Interviewer: The surface this binder covers is a patch of strands and loops with helices alongside, on an N-acetyltransferase domain-containing protein from Bacteroidota. The binder is a 123-residue nanobody, numbered sequentially along its chain.

The target sequence: MKPELEHLPLVKNDEKNRFELENNGHLAFIDFEERDSFIALTHTEAAAELAGTGTATALVEKTLHYIEESGKQLMPYCPYVFAFIQKHPEWKRIVSPKFPAYDKL

The starting nanobody: ELQLVESGGGLVQAGGSLTVSCAASGFTFSIKNMGWSRQAPGKERELVAAITRRLVVQYADTVKGRFTISRDNAKNTLYLQMNSLKPEDTAMYYCAATIRRVSKMRLESFDYWGQGTQVTVSG

The predicted pose of the binder on its target:
Amino acid sequence: MKPELEHLPLVKNDEKNRFELENNGHLAFIDFEERDSFIALTHTEAAAELAGTGTATALVEKTLHYIEESGKQLMPYCPYVFAFIQKHPEWKRIVSPKFPAYDKL
Amino acid sequence: ELQLVESGGGLVQAGGSLTVSCAASGFTFSIKNMGWSRQAPGKERELVAAITRRLVVQYADTVKGRFTISRDNAKNTLYLQMNSLKPEDTAMYYCAATIRRVSKMRLESFDYWGQGTQVTVSG
Repeated sequence: MKPELEHLPLVKNDEKNRFELENNGHLAFIDFEERDSFIALTHTEAAAELAGTGTATALVEKTLHYIEESGKQLMPYCPYVFAFIQKHPEWKRIVSPKFPAYDKL
Repeated sequence: ELQLVESGGGLVQAGGSLTVSCAASGFTFSIKNMGWSRQAPGKERELVAAITRRLVVQYADTVKGRFTISRDNAKNTLYLQMNSLKPEDTAMYYCAATIRRVSKMRLESFDYWGQGTQVTVSG
């Protein structure tokens, strides 16, 4: 993660049910659904101005660390997060074994 | 023993800014999440903002966009920068910390509390 991205605060927005990261006034976010035992990540979107900045990757990394620290399991329904975990399989440690596509990670 | 001491409260005019701080001492390596709550006269205490060790933040709707929570893990210090202050922000502000892993940060999620610092917004 680039040093300038490390200091950016991840916002957990429980009203809109999304994790948000703002970089230079532009927003990237991951929609979530939270239950007692898991957090499902359902959709990822980033402003076009953030292309090539590493912001979407930083958003995913910060979000996965949050879920790990929460003690809940991850259900990575979002294609962007799913693909991220395929490239970084160490993150399978927090994926729920009940996630339907677990075997495809 | 974990101790939390707030400072920086005071009297400020509406529209003004103020930063309150909280110094943590004792078992600080055990701290997971920190936060600020407030209680105005005649009102229930409310969680204003919370922050994790990895700097994930949450805000109450009433302060979002005006208040910024931050923490310095090396100094074990929590901050709340309050901008565009309104008379409704007048309250005792309390620093809070938890040593438990929690997924949602609510008032009941915090184990340790400071004694508070008064913020009064006039005008």

How do the two meet?

Designer: Every structure and binding outcome here is computed rather than measured. In the binder's CDR2, L55 and V57 form backbone hydrogen bonds with the target strand carrying L10 and K12, while R54 makes a salt bridge to target E69. CDR3 lies against the target helix bearing Y66, E69 and S70.

Interviewer: Binder V102, in CDR3, only grazes target S70. Would V102L hurt binding?

Designer: No, it is predicted to help, and this mutant becomes the baseline, the best design so far. The L102 backbone hydrogen-bonds to target Y66, and binder R53 and K64 gain salt bridges to target E69 and E15, though some packing elsewhere is lost. Leucine may work by shifting how the loop sits.

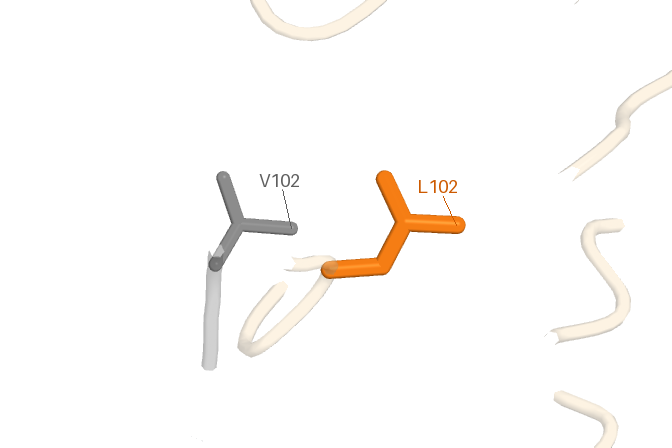
V102L has no target residue near enough to draw; close-ups show old side chains in gray, new ones in orange and target residues in blue. Here and below, any dashes link polar atoms that lie close in one sampled model; the text goes by what most predictions agree on, which may be fewer bonds.

Interviewer: Binder R54 rests against target H65 and pairs with E69, while binder L55 touches target H7 and bonds to the L10 backbone. Is R54D with L55D an improvement?

Designer: No, a large predicted regression, with no reliable bound arrangement. Aspartate at 54 could repel E69, but the two replacements cannot be separated here.

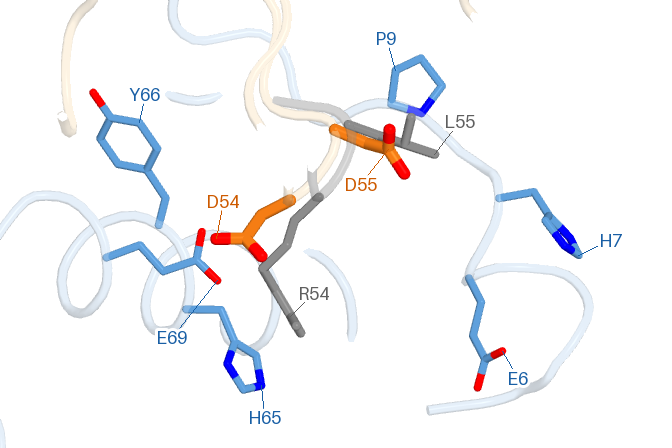
R54D and L55D are laid onto the baseline pose beside target H7, P9, H65 and E69.

Interviewer: In CDR2, V56 sits against target L10 and Y66, and Q58 against target K12. Is the V56Y, Q58D mutant stronger or weaker than the baseline?

Designer: Far weaker, by prediction, and it finds no convincing placement. Tyrosine may be too bulky for the valine's space, although shortening residue 58 and making it acidic could also matter.

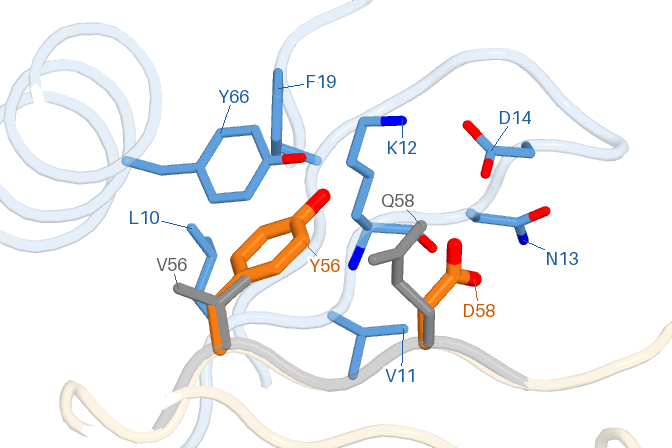
V56Y and Q58D are overlaid on the baseline pose near target L10, K12, D14 and Y66.

Interviewer: Binder R53 forms a salt bridge with target E69. Binder R101 bonds to that glutamate's backbone and lies against it and S70. Do R53K and R101F together improve or spoil binding?

Designer: They are expected to improve it, and both enter the baseline. K53 only brushes E69, while F101 contacts target Y66 as well as E69 and S70. Aromatic packing plausibly outweighs the lost polar contacts, including the bond from binder L102, but neither replacement can take sole credit.

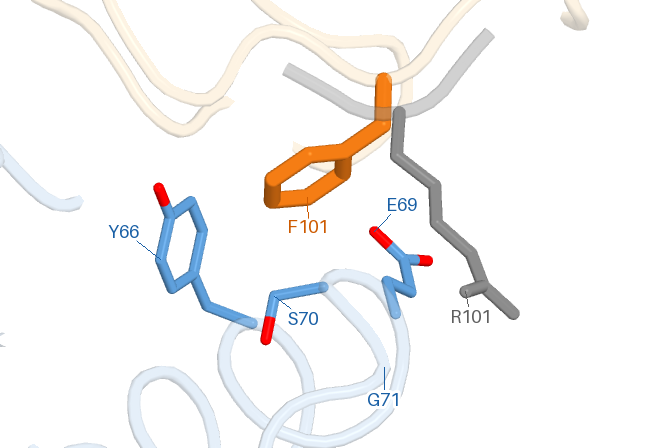
R101F is shown with target Y66, E69, S70 and G71.

Interviewer: Binder V56 still nestles against target L10 and Y66. How would you categorise V56W?

Designer: Strongly affinity-reducing in the prediction, with no dependable pose. Together with the tyrosine mutant, this suggests that the space beside the paired strands fits a small hydrophobic side chain but not a large ring.

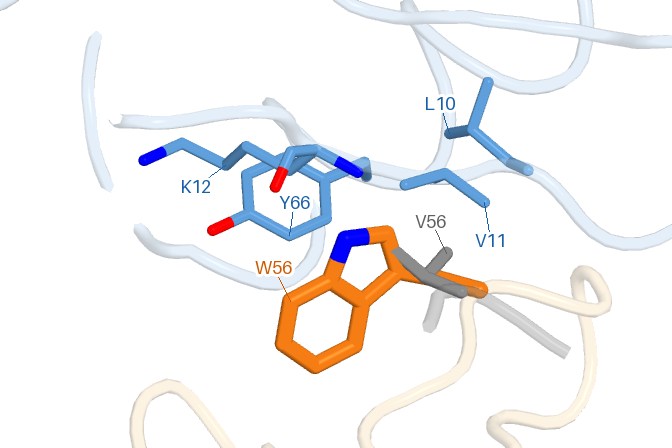
V56W appears among target L10, V11, K12 and Y66.

Interviewer: Binder R54 has its salt bridge to target E69. Would R54Y hurt?

Designer: Yes, it is predicted to hurt badly, and the nanobody cannot be placed with confidence. Tyrosine, like aspartate, removes the positive charge facing E69, and its rigid ring may also fit poorly.

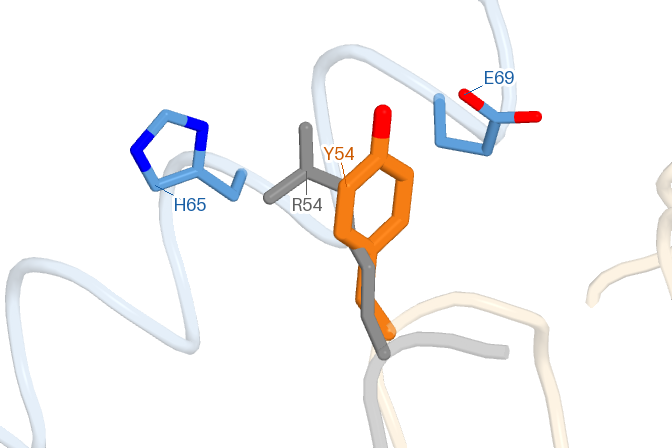
R54Y is drawn beside target H65 and E69.

Interviewer: In CDR3, K104 forms salt bridges with target D14 and E34, though it lies near the target's positive K12. Does K104T represent an improvement?

Designer: No, a computed regression. Threonine keeps no stable contact with the target. The two salt bridges seem to be worth more than any relief from repulsion by K12.

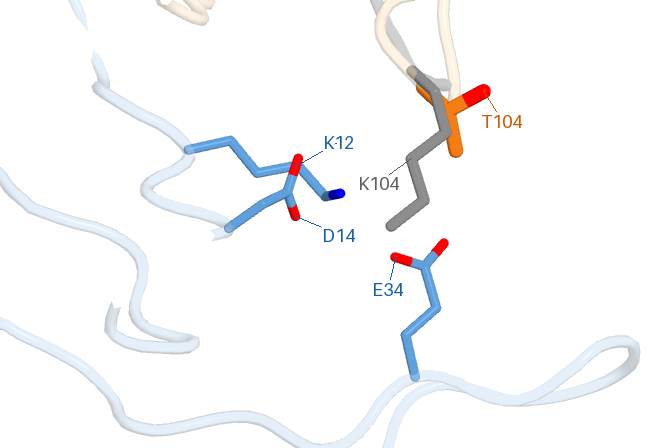
K104T is shown with target K12, D14 and E34.

Interviewer: Binder F101 lies across target Y66, E69 and S70. Is F101Y stronger or weaker?

Designer: Much weaker, as modelled. Tyrosine adds hydrogen bonds to target E34 and Y66 but stops packing against E69, and binder L55 leaves target H7. The contacts do not readily explain so large a loss. Perhaps accommodating the hydroxyl pulls the ring from a better position.

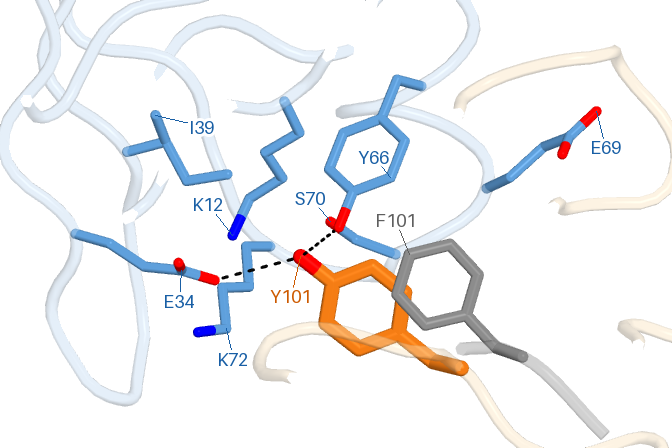
F101Y appears with target E34, Y66, E69 and S70.

Interviewer: Take F101 against that same helix, and binder S103, whose backbone bonds to target K12. Does F101R with S103G tend to improve or spoil binding?

Designer: It is predicted to spoil it. R101 touches target E69, S70 and G71 but misses Y66, which G103 only skims. Binder K104 also loses both salt bridges. Losing those and the ring packing may explain the drop, without showing which replacement is responsible.

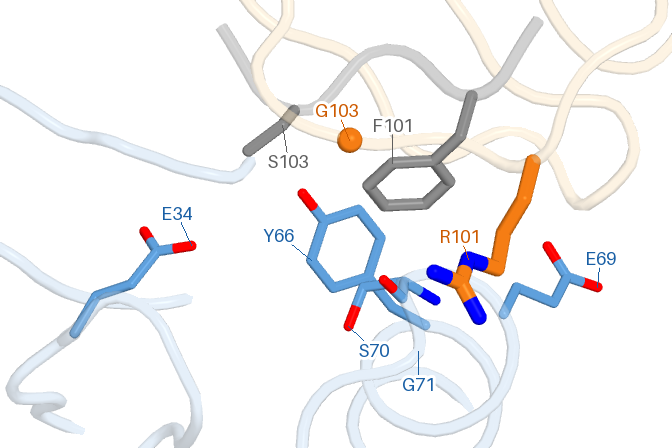
F101R and S103G are drawn near target E34, Y66, E69 and S70.

Interviewer: I99, in the binder's CDR3, has no lasting contact with the target. Which category does I99P fall into?

Designer: Affinity-enhancing, by prediction, so it joins the baseline. Proline makes no lasting contact either, but binder R54 regains target H65 and binder S103 gains a hydrogen bond to target E34. Proline restricts the backbone and may hold the loop in a useful shape.

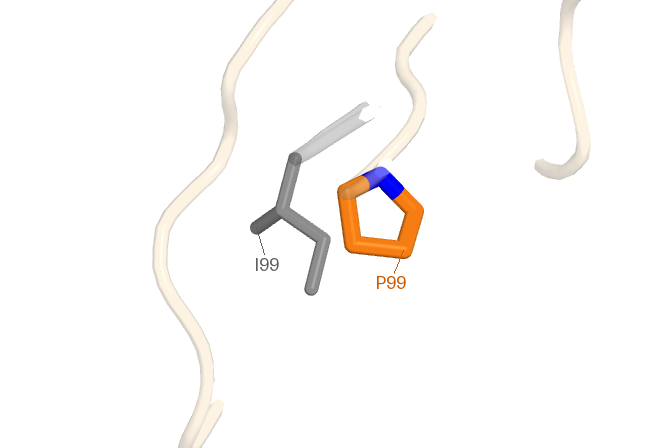
I99P is shown with no target residue close enough to draw.

Interviewer: Binder S103 now bonds to target E34 and, through its backbone, to K12 and Y66. Would S103L hurt how the binder sticks?

Designer: Yes, the predicted loss is large. Leucine keeps the backbone bonds and touches target K72, but gives up the bond to E34. A larger, greasy side chain may fit poorly among these charged neighbors.

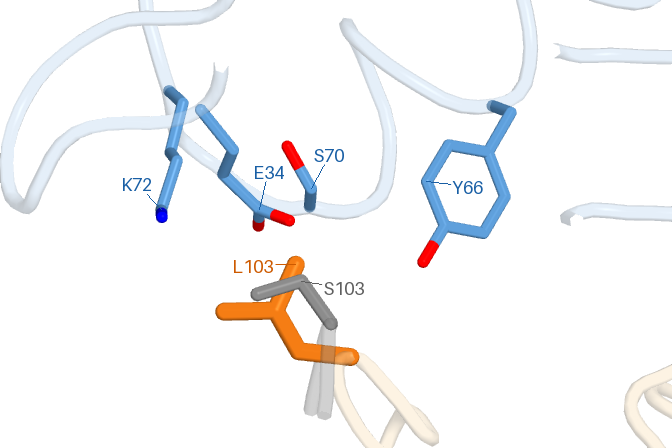
S103L appears beside target E34, Y66, S70 and K72.

Interviewer: Binder L55 pairs with the backbone of target L10, and binder F101 covers target Y66, E69 and S70. Is L55I with F101R an improvement?

Designer: No, a severe regression in the model. I55 keeps the pairing and adds contact with target P9, but R101 reaches only E69, and binder S103 loses its bond to E34. Removing the ring again looks costly, though isoleucine may contribute.

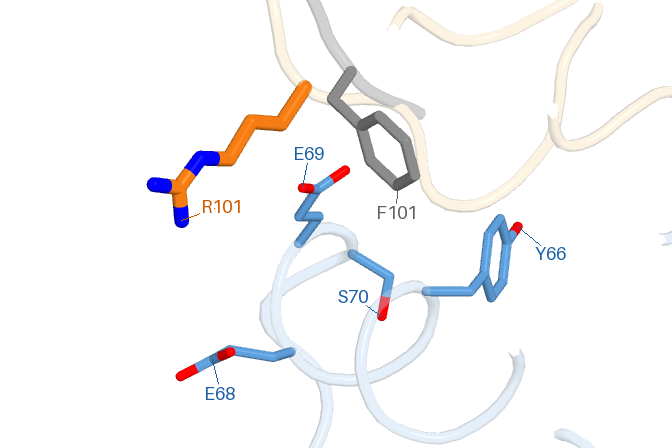
F101R is shown with target Y66, E68, E69 and S70.

Interviewer: T52, in CDR2, makes only glancing contact with target Y66, which binder F101 also lies against. Is T52V with F101I stronger or weaker?

Designer: It is expected to be far weaker, and no trustworthy complex emerges. Isoleucine may be a poor substitute for a flat ring on this helix, but the lost hydroxyl at 52 could matter too.

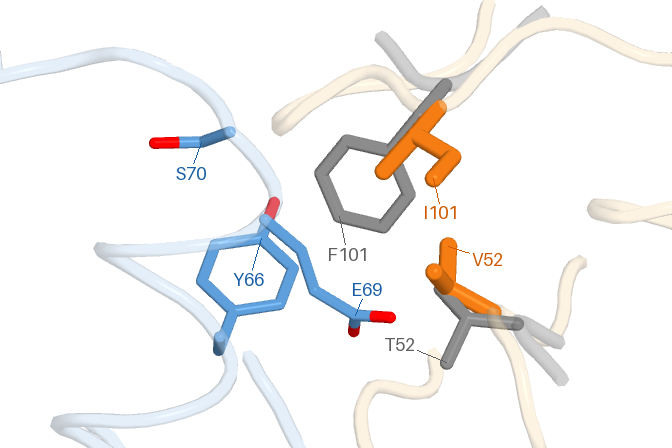
T52V and F101I are laid onto the baseline pose by target Y66, E69 and S70.

Interviewer: Binder L55 holds target L10 through its backbone. Does L55R improve or spoil binding?

Designer: It spoils predicted binding badly. Arginine has only faint contact with target P9 and L10, and the backbone bond is gone. A side chain can apparently decide whether its own backbone sits well enough to pair.

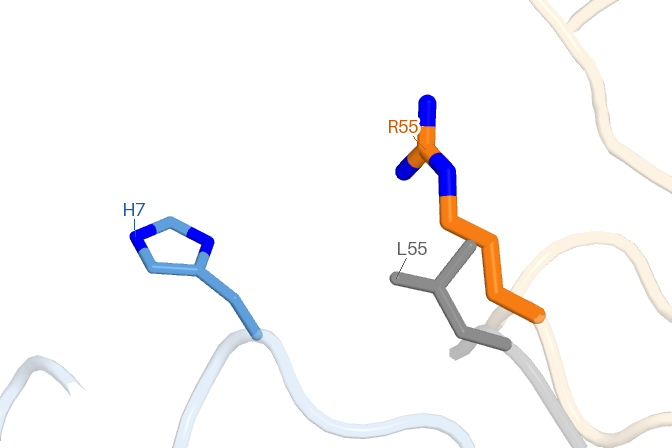
L55R is drawn next to target H7.

Interviewer: Back in CDR3, S103 has its hydrogen bonds to target K12, E34 and Y66. How would you classify S103Y?

Designer: Sharply affinity-reducing, as computed, with no credible bound position. As with leucine, the likely trouble is bulk where the loop runs close to the target.

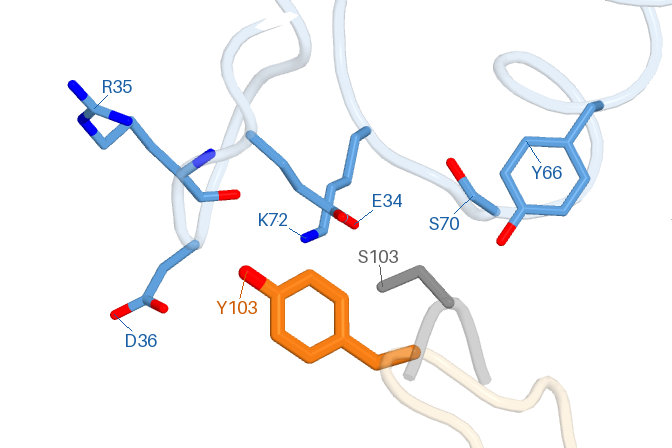
S103Y is overlaid on the baseline pose among target E34, Y66, S70 and K72.

Interviewer: Binder L55 is still paired with the backbone of target L10. Would L55D hurt?

Designer: Yes, it is predicted to hurt a great deal, leaving the binder's placement uncertain. Since both charges fare poorly, the position probably prefers a hydrophobic residue. This replacement alone could also account for the result with two aspartates.

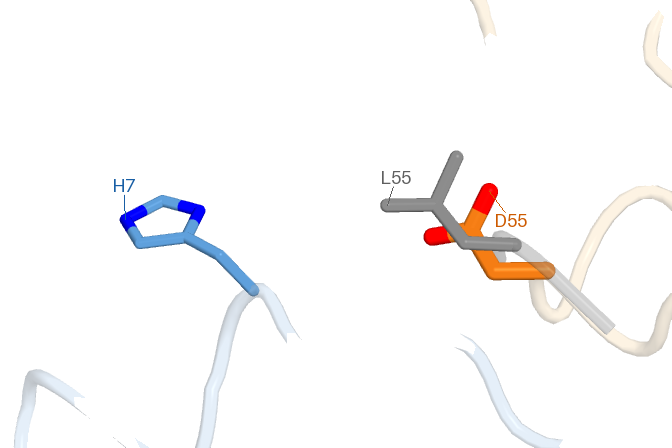
L55D is laid onto the baseline pose near target H7.

Interviewer: Binder R54 leans on target H65 and forms its salt bridge with E69, next to the bond between binder L55 and target L10. Is R54L with L55V an improvement?

Designer: No, a predicted regression. L54 still lies against H65 and E69, and V55 keeps the backbone bond while touching target P9. The missing salt bridge is a plausible cause, though valine may share the blame. The retained packing may be why the loss is milder than with tyrosine at 54.

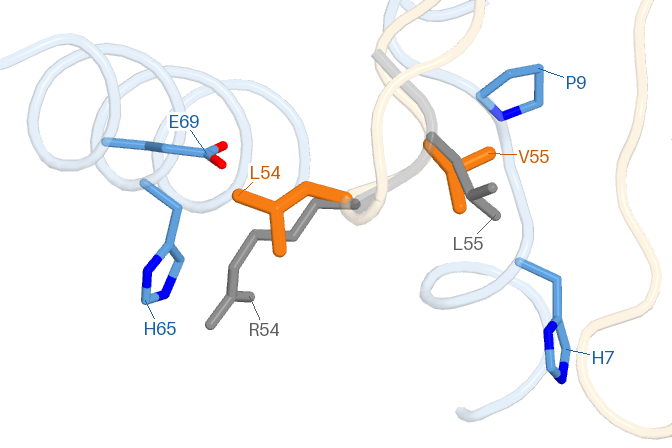
R54L and L55V appear with target H7, P9, H65 and E69.

Interviewer: K32, in the binder's CDR1, has no persistent contact with the target, while binder S103 bonds to target K12, E34 and Y66. Is K32Y with S103G stronger or weaker than the baseline?

Designer: Stronger, as modelled, and both replacements are kept. Y32 makes no persistent contact either, and G103 loses the serine's bonds and merely grazes Y66, so the contacts do not explain the gain. Glycine may let the loop relax, or tyrosine may support it from within the nanobody. Neither is isolated here, and the earlier mutant pairing S103G with F101R is predicted to be weaker than its baseline.

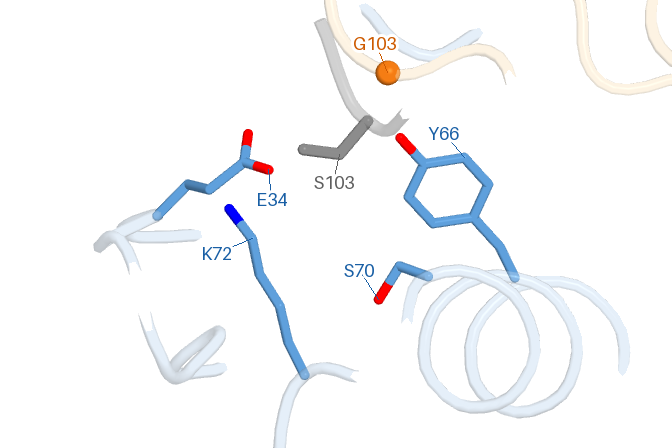
S103G is shown beside target E34, Y66, S70 and K72.

Interviewer: Binder F101 continues to cover target Y66, E69 and S70. Does F101L tend to improve or spoil binding?

Designer: It is expected to spoil it severely. Leucine keeps E69 and S70 but loses Y66, which suggests that a greasy side chain is not enough and that the ring's contact with this tyrosine matters.

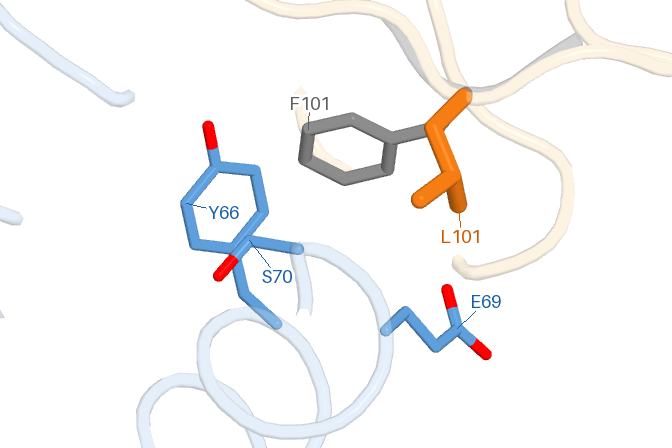
F101L is drawn with target Y66, E69 and S70.

Interviewer: Which design ranks highest overall?

Designer: The one carrying K32Y, R53K, I99P, R101F, V102L and S103G. It is predicted to bind far better than the starting nanobody, and its interface is modelled with confidence.

Its sequence: ELQLVESGGGLVQAGGSLTVSCAASGFTFSIYNMGWSRQAPGKERELVAAITKRLVVQYADTVKGRFTISRDNAKNTLYLQMNSLKPEDTAMYYCAATPRFLGKMRLESFDYWGQGTQVTVSG

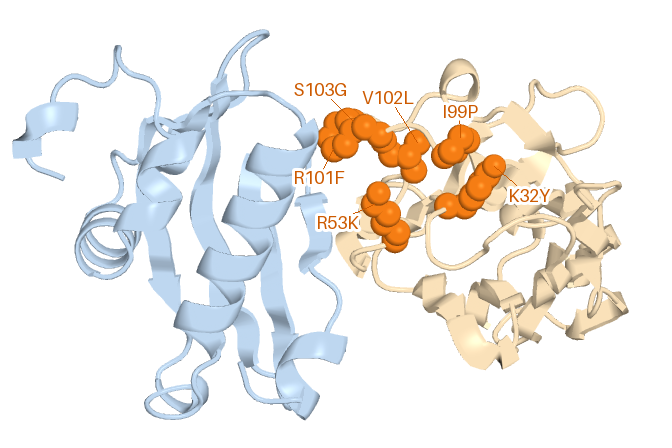
The whole final complex has the target in pale blue and the binder in pale orange, with side chains that differ from the start as orange spheres.

Interviewer: So what does this target want from a binder?

Designer: The predictions favor a CDR2 that pairs with the target strand at L10 and K12 through the backbones of binder L55 and V57. They prefer leucine at 55 and a small hydrophobic residue, valine, at 56. Against target Y66, E69 and S70, they favor phenylalanine at binder position 101, where even tyrosine and leucine fall far short.

They also favor positive side chains facing the target's acids. In the final model, binder K53, K64 and K104 pair with target E69, E20 and E34, respectively. Binder R54 is not among the final contacts, yet every mutant that replaces it ranks lower. Within CDR3, proline at 99 and leucine at 102 seem to help by shaping the loop, and 103 does best as glycine or serine.

What the predictions argue against is charge at 55, bulk at 56 or 103, giving up the positive charge at 54 or 104, and trading away the phenylalanine at 101.